The target is the head decoration protein of Acinetobacter, or possibly one domain of it.

Target sequence: MVKSYVKKQVTSDWLAEELDGNHRPSRENVIIAVDQSLVDGQVVSYNSNKEIQAYSGAVSEVAAGIYTGKSVTTDSSNTANGVIVARIAKVVAENLVFKDGLTAGQEAAALDDLAKINITLVRLAYLA

The site consists largely of loops, with parts of nearby strands and helices, and mixes acidic and polar side chains with hydrophobic ones. The starting design is a 64-residue minibinder that meets it with two helices.

Starting sequence: SEEARELLIRLEHQIRRFIRHFREFVRAVREGDEDSIKEESMLLRSIARVMRRIIEAYEAVINQ

Predicted structure:
Amino acid sequence: MVKSYVKKQVTSDWLAEELDGNHRPSRENVIIAVDQSLVDGQVVSYNSNKEIQAYSGAVSEVAAGIYTGKSVTTDSSNTANGVIVARIAKVVAENLVFKDGLTAGQEAAALDDLAKINITLVRLAYLA
Amino acid sequence: SEEARELLIRLEHQIRRFIRHFREFVRAVREGDEDSIKEESMLLRSIARVMRRIIEAYEAVINQ
């Protein structure tokens, strides 16, 4: 078996590499919780119903992945289908999107959570 | 210092990123593409926050 990586998409600010395959192995189909507004690159977690919400930095909250795709907004009554990058990817951490109001420490905690699921951080190689 | 230089390089990258998304925001407004207006608005705010943090870090380094 030969694993390969999909080259960075031209429009993606944050996704540097992911596992290549017919089923996009780094990605997961998910249900997005009510009352969410997510954009491409948003760091997310699962709520108690196993639905995706914007990572909020609560003490026991574990970041579960990164929302990918067109922006999505859910109202108070309806969930939506979505896709996240949930494993084995390289991302530009500085270009991820966080919910407003998080401290740098809360963001760092989320990045540590992502590293534990093999979403590793890279810097863009800009020449000095 | 090397730290200050690295921060300016990171700031330049974010400025270029901001300009790219600002141009898309302007296109979206011109064409009435409401989904893109919302998306680009959220991204521009996120980039602005990153730039502010870089500037604050730079100021801290040069005032040592």

Binder helix 1 faces target Asp13, Glu94, Asn95 and Tyr126. Binder helix 2 runs past target Val39, Ser71 and Thr73 toward Val97 and Glu107. All structures and outcomes described here are computed, and none has been measured. Each mutant is made from, and compared with, the parent sequence, meaning the best design up to that point.

## Mutant 1

With E40Q and L43H, both in helix 2, the mutant scores above the starting design. Binder His43 rests against target Val39, which the leucine only grazes, while position 40 has no stable contact before or after. Binder Arg17 loses some contact with target Asp13 and Asn95. The closer fit at position 43 may explain the gain, although the substitutions are not separated. Both are carried forward.

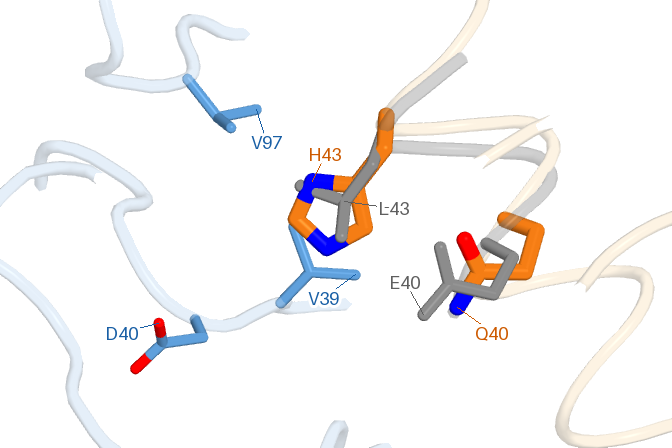
L43H and E40Q near target Val39, Asp40 and Val97, with old side chains in gray, new ones in orange and target residues in blue. Throughout, dashed lines are the polar contacts of just the one model drawn; some don't hold up in repeat predictions, and the text doesn't count them.

## Mutant 2

The pair E6D and R49K outperforms the parent sequence in silico. In helix 1, the shorter Asp6 forms a salt bridge with target Arg123, which the glutamate scarcely reaches. In helix 2, Lys49 keeps the bridge to target Glu107 but gives up the arginine's links to Asp100 and the Phe98 backbone. Binder Lys38 also loses its hydrogen bond to target Thr73. The new charge pair may outweigh these losses, and both substitutions are kept.

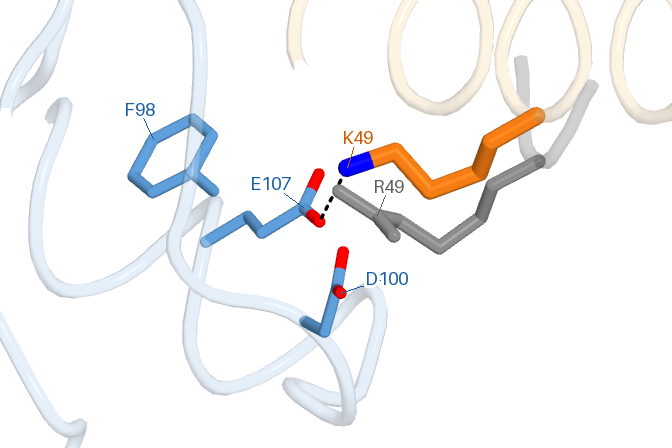
R49K beside target Phe98, Asp100 and Glu107.

## Mutant 3

Combining R17N, E24Q, E39F and H43T gives a mutant that scores far below the parent sequence and has no reliable pose. In the parent, binder Arg17 pairs with target Asp13 and hydrogen-bonds to Asn95, and binder Glu39 pairs with target Lys7. Neither replacement carries a charge, and His43 is removed from target Val39 as well, so several causes are possible.

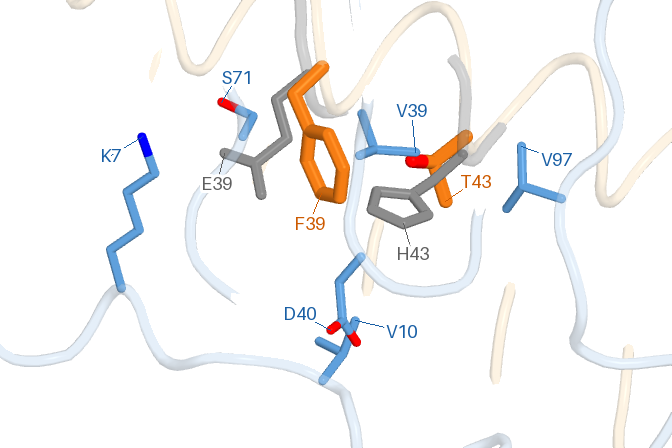
E39F and H43T overlaid on the parent's pose near target Lys7, Val39 and Ser71.

## Mutant 4

M42A with R45F, both in helix 2, underperforms by a wide margin in silico. Binder Met42 covers target Ser37 and Val39, whereas the small alanine reaches only Val39. Phe45 has no stable contact to replace the arginine's salt bridge with target Asp100. Lost packing and lost charge may both contribute.

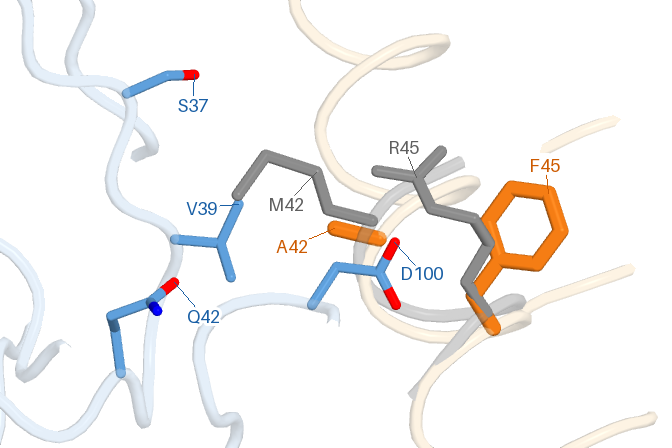
M42A and R45F with target Ser37, Val39 and Asp100.

## Mutant 5

The R20K and R45Y mutant scores below the parent sequence. Binder Lys20 loses the arginine's salt bridge to target Asp13 and only brushes Thr11. Binder Tyr45 lies against target Asp100 and hydrogen-bonds to it, but is uncharged. The retained contact may be why the drop is smaller than in mutant 4.

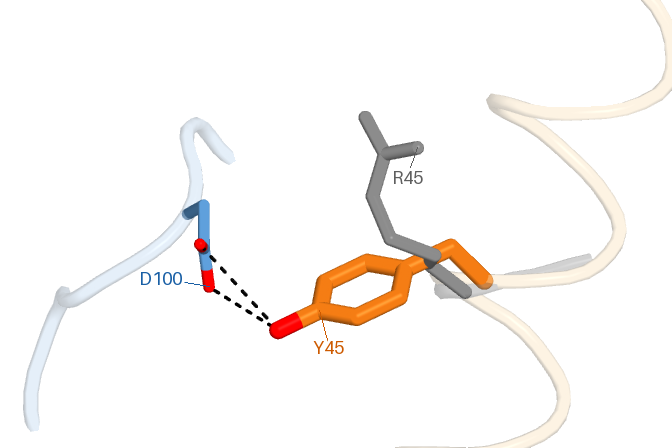
R45Y beside target Asp100.

## Mutant 6

Together, I9M, R27Q, D35Q and I54L score above the parent sequence. The clearest change is in helix 2, where Asp35 has no stable partner and the longer, neutral Gln35 hydrogen-bonds to target Ser71 and Thr73. Binder Met9 sits on target Tyr126 as the isoleucine does, and positions 27 and 54 make little or no contact. Binder His13 gains a hydrogen bond to target Asn95, while binder Val50 leaves target Glu94. The new hydrogen bonds plausibly help, and all four substitutions enter the parent sequence.

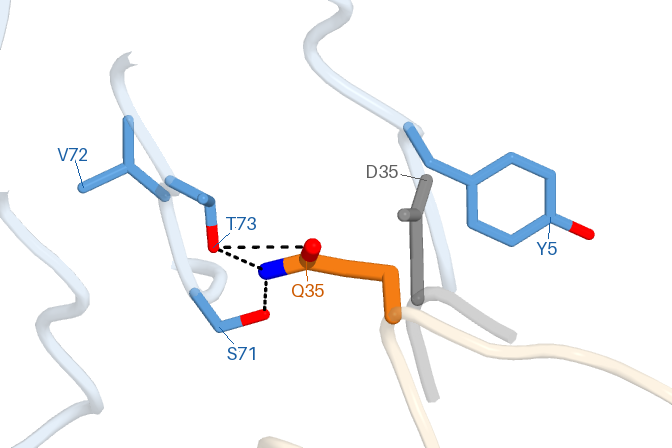
D35Q with target Ser71, Val72 and Thr73.

## Mutant 7

R10Q plus Q35Y underperforms heavily in silico. Neutral Gln10, in helix 1, cannot keep the salt bridge to target Glu94. Bulky Tyr35 loses the hydrogen bonds to target Ser71 and Thr73, and binder Glu39 loses its own to Ser71. Binder Arg53 gains a bond to the target Leu102 backbone, which apparently does not compensate.

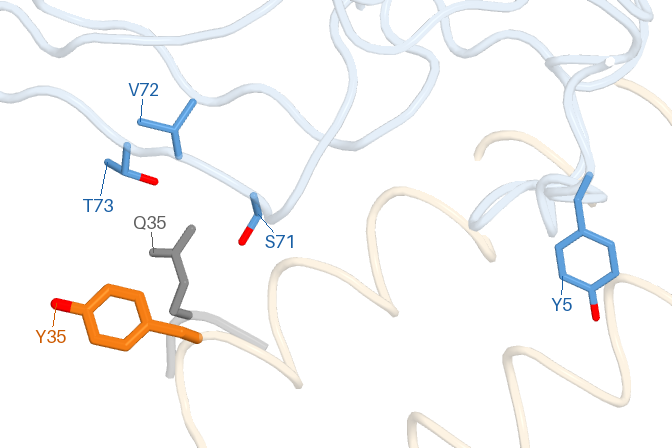
Q35Y near target Ser71 and Thr73.

## Mutant 8

A mutant carrying Q14L, Q35D, H43L and S46N scores far below the parent sequence. Binder Leu14 cannot hydrogen-bond to target Asn95, and Asp35 loses the bonds to target Ser71 and Thr73. Binder His13 and Glu39 also lose hydrogen bonds. Leu43 still contacts target Val39, and Asn46 adds bonds to the target backbone at Leu96 and Phe98, so the polar losses seem the likelier cause.

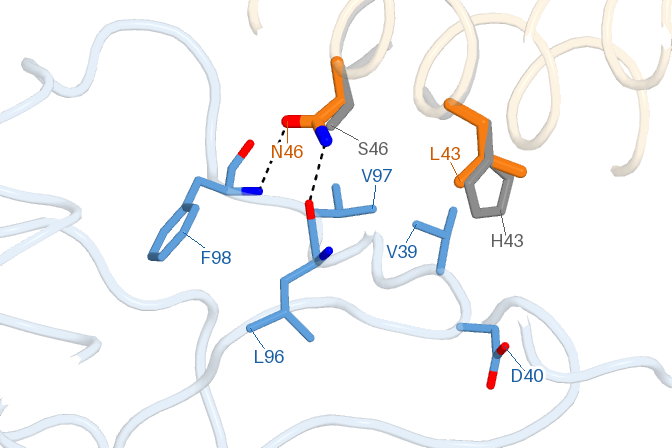
S46N and H43L near target Val39, Leu96, Val97 and Phe98.

## Mutant 9

Q14K and E39K leave the mutant scoring far below the parent sequence, with no dependable pose. In the parent, binder Gln14 hydrogen-bonds to target Asn95, and binder Glu39 to target Ser71. Lysine cannot accept a hydrogen bond, and at position 39 it may also be repelled by nearby target Lys7.

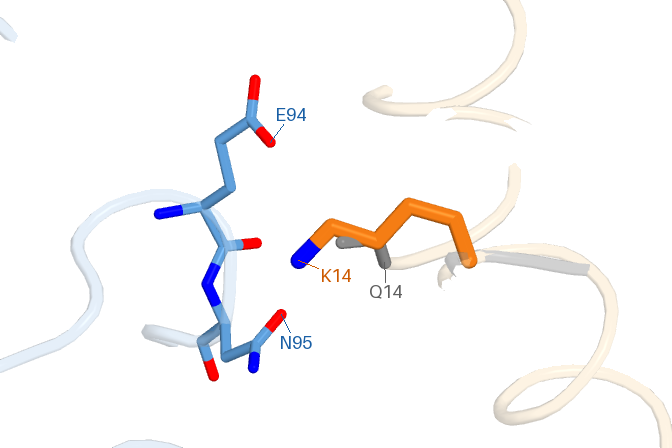
Q14K superposed on the parent's pose beside target Glu94 and Asn95.

## Mutant 10

The set R17T, E39W, M42F and R45D underperforms severely in silico, and its placement on the target is uncertain. It removes the binder's salt bridges from Arg17 to target Asp13 and from Arg45 to target Asp100, putting like charges together at the latter. The two aromatic rings may also crowd target Val39. No single substitution can be blamed.

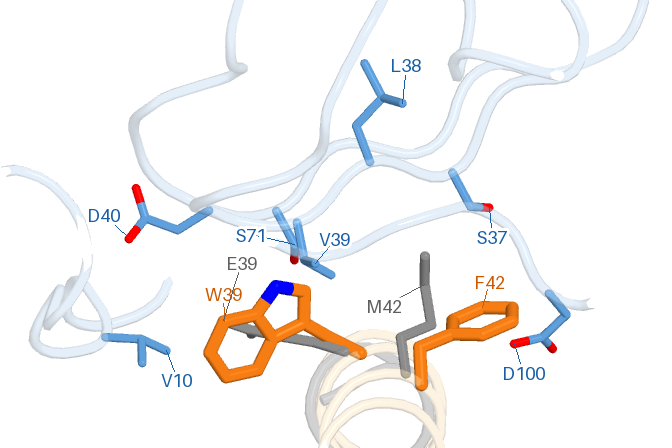
E39W and M42F overlaid on the parent's pose around target Ser37, Val39 and Ser71.

## Mutant 11

With H13R and K49R, the design scores below the parent sequence. Binder Arg13 contacts target Ala125 in place of the histidine's hydrogen bond to Asn95. Binder Arg49 keeps target Glu107 and regains Asp100 and the Phe98 backbone, yet these added contacts bring no net benefit.

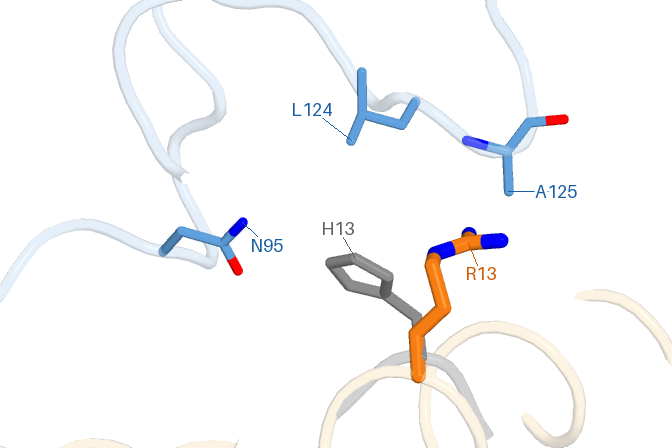
H13R with target Asn95, Leu124 and Ala125.

## Mutant 12

R10N and H21W, both in helix 1, underperform markedly in silico. Binder Asn10 rests on target Leu124 without the salt bridge to Glu94, and Trp21 only skims target Asp13. Binder Ser46 and Val50 gain contacts, while His13 and Gln35 each lose a hydrogen bond. As in mutant 7, a large drop accompanies the loss of Arg10, suggesting that its charge matters.

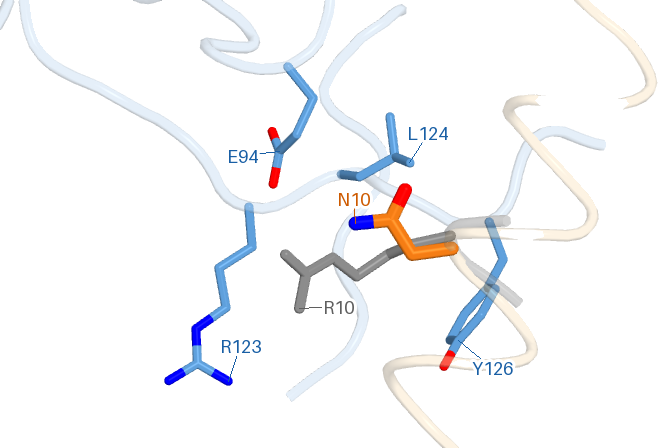
R10N near target Glu94, Arg123 and Leu124.

## Mutant 13

The D6Y and R45K mutant scores about level with the parent sequence, which is retained. Binder Tyr6 trades the salt bridge to target Arg123 for packing and a hydrogen bond with that residue, and also bonds to the Leu124 backbone. Binder Lys45 preserves the bridge to target Asp100. Both replacements appear to be workable alternatives, even though binder His13 loses its bond to target Asn95.

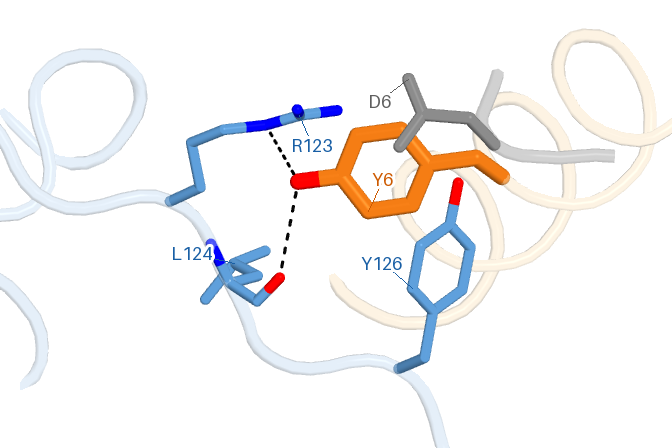
D6Y with target Arg123, Leu124 and Tyr126.

## Mutant 14

R17A, E24T, D33E and S36V together score far below the parent sequence, and no trustworthy pose emerges. Of the replaced binder residues, only Arg17 has stable contacts, with target Asp13 and Asn95. Alanine lacks both the reach and the charge for these, making R17A the most likely cause, although the others could affect the binder's fold.

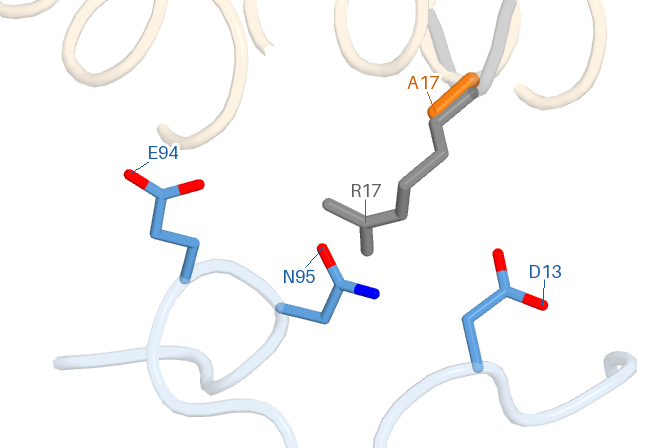
R17A placed on the parent's pose near target Asp13, Glu94 and Asn95.

## Mutant 15

The combination of R17S, H21F, D33I and M42H also underperforms sharply in silico, without a well-defined pose. Serine is too short to span target Asp13 and Asn95 as binder Arg17 does, and His42 may disturb the methionine's packing on target Ser37 and Val39. Binder His21 and Asp33 have no stable contacts to lose.

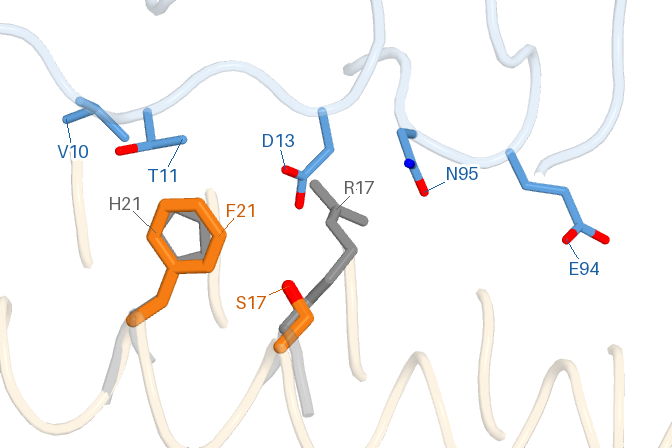
R17S and H21F superposed on the parent's pose near target Thr11, Asp13 and Asn95.

## Mutant 16

With D6I, R10W, E24D and R45K, the mutant falls far below the parent sequence in score and cannot be placed reliably. Hydrophobic side chains replace the binder residues that pair with target Arg123 and Glu94. Because R45K is tolerated in mutant 13 and position 24 has no stable contact, those lost charges are the more probable explanation.

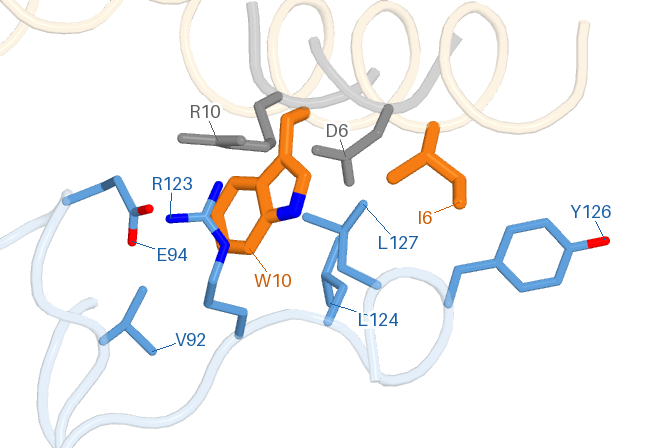
R10W and D6I overlaid on the parent's pose near target Glu94, Arg123 and Tyr126.

## Mutant 17

D6T with E39D scores far below the parent sequence. Binder Thr6 loses target Arg123 and, unlike tyrosine, finds nothing in exchange. The shorter Asp39 keeps its contact with target Val39 and its hydrogen bond to Ser71, but no longer packs against Ser71. Binder Met42 loses target Ser37 and binder His13 loses target Asn95, while binder Ser46 gains a backbone bond to target Leu96. The losses may be cumulative.

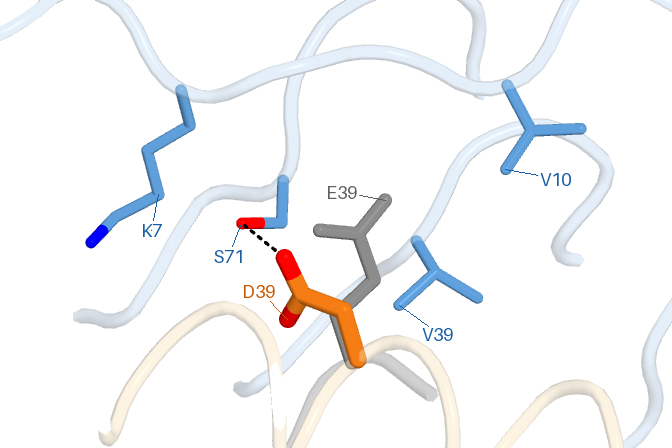
E39D with target Lys7, Val39 and Ser71.

## Mutant 18

H43L and K49R, both returns to starting residues, underperform the parent sequence in silico. Binder Leu43 still contacts target Val39, and Arg49 again adds target Asp100 and the Phe98 backbone. The contacts at these positions do not explain the decline, although binder His13 and Glu39 lose their hydrogen bonds to target Asn95 and Ser71.

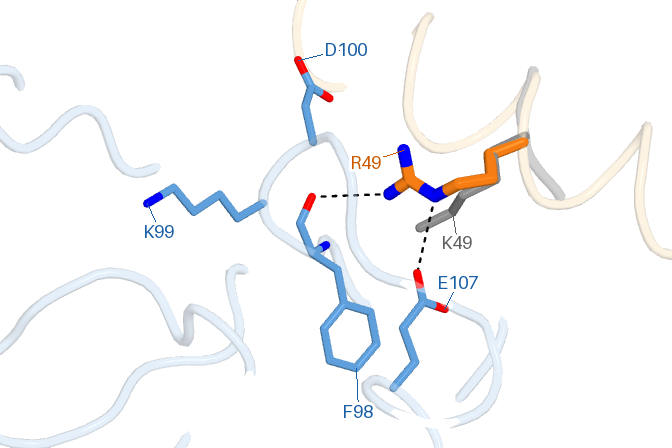
K49R beside target Phe98, Asp100 and Glu107.

## Final design and target preferences

The best design is mutant 6, which scores far above the starting design and has a confidently predicted interface. It carries E6D, I9M, R27Q, D35Q, E40Q, L43H, R49K and I54L.

Final sequence: SEEARDLLMRLEHQIRRFIRHFREFVQAVREGDEQSIKEQSMHLRSIAKVMRRLIEAYEAVINQ

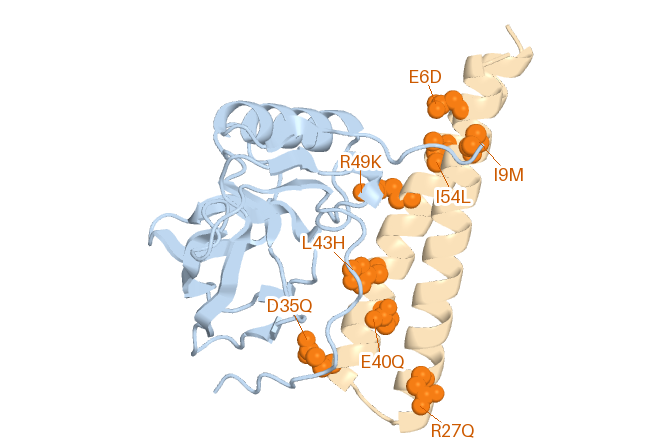
The final complex, with the target in pale blue, the binder in pale orange and side chains that differ from the start as orange spheres.

The predictions favor long, positively charged side chains opposite the target's acidic residues. On binder helix 1, Arg10 meets target Glu94, and Arg17 and Arg20 meet target Asp13. On helix 2, arginine or lysine at position 45 meets target Asp100, and Lys49 and Arg53 meet target Glu107. The evidence is strongest for Arg17 and Arg10, since every mutant lacking either scores far lower, though always with other substitutions present.

Polar partners are favored elsewhere: binder Gln14 for target Asn95, Gln35 and Glu39 for the surface around target Ser71, and aspartate or tyrosine at position 6 for target Arg123. Binder Met42 and His43 cover target Val39, Ser46 lies on target Val97, and Met9 on target Tyr126.

The predictions argue against removing or reversing the paired charges without a replacement contact, against shortening the side chains at positions 35, 39 and 42, and against aromatic rings there. Extra contacts alone are a poor guide, since arginine at position 49 makes more than lysine yet both mutants that restore it score lower.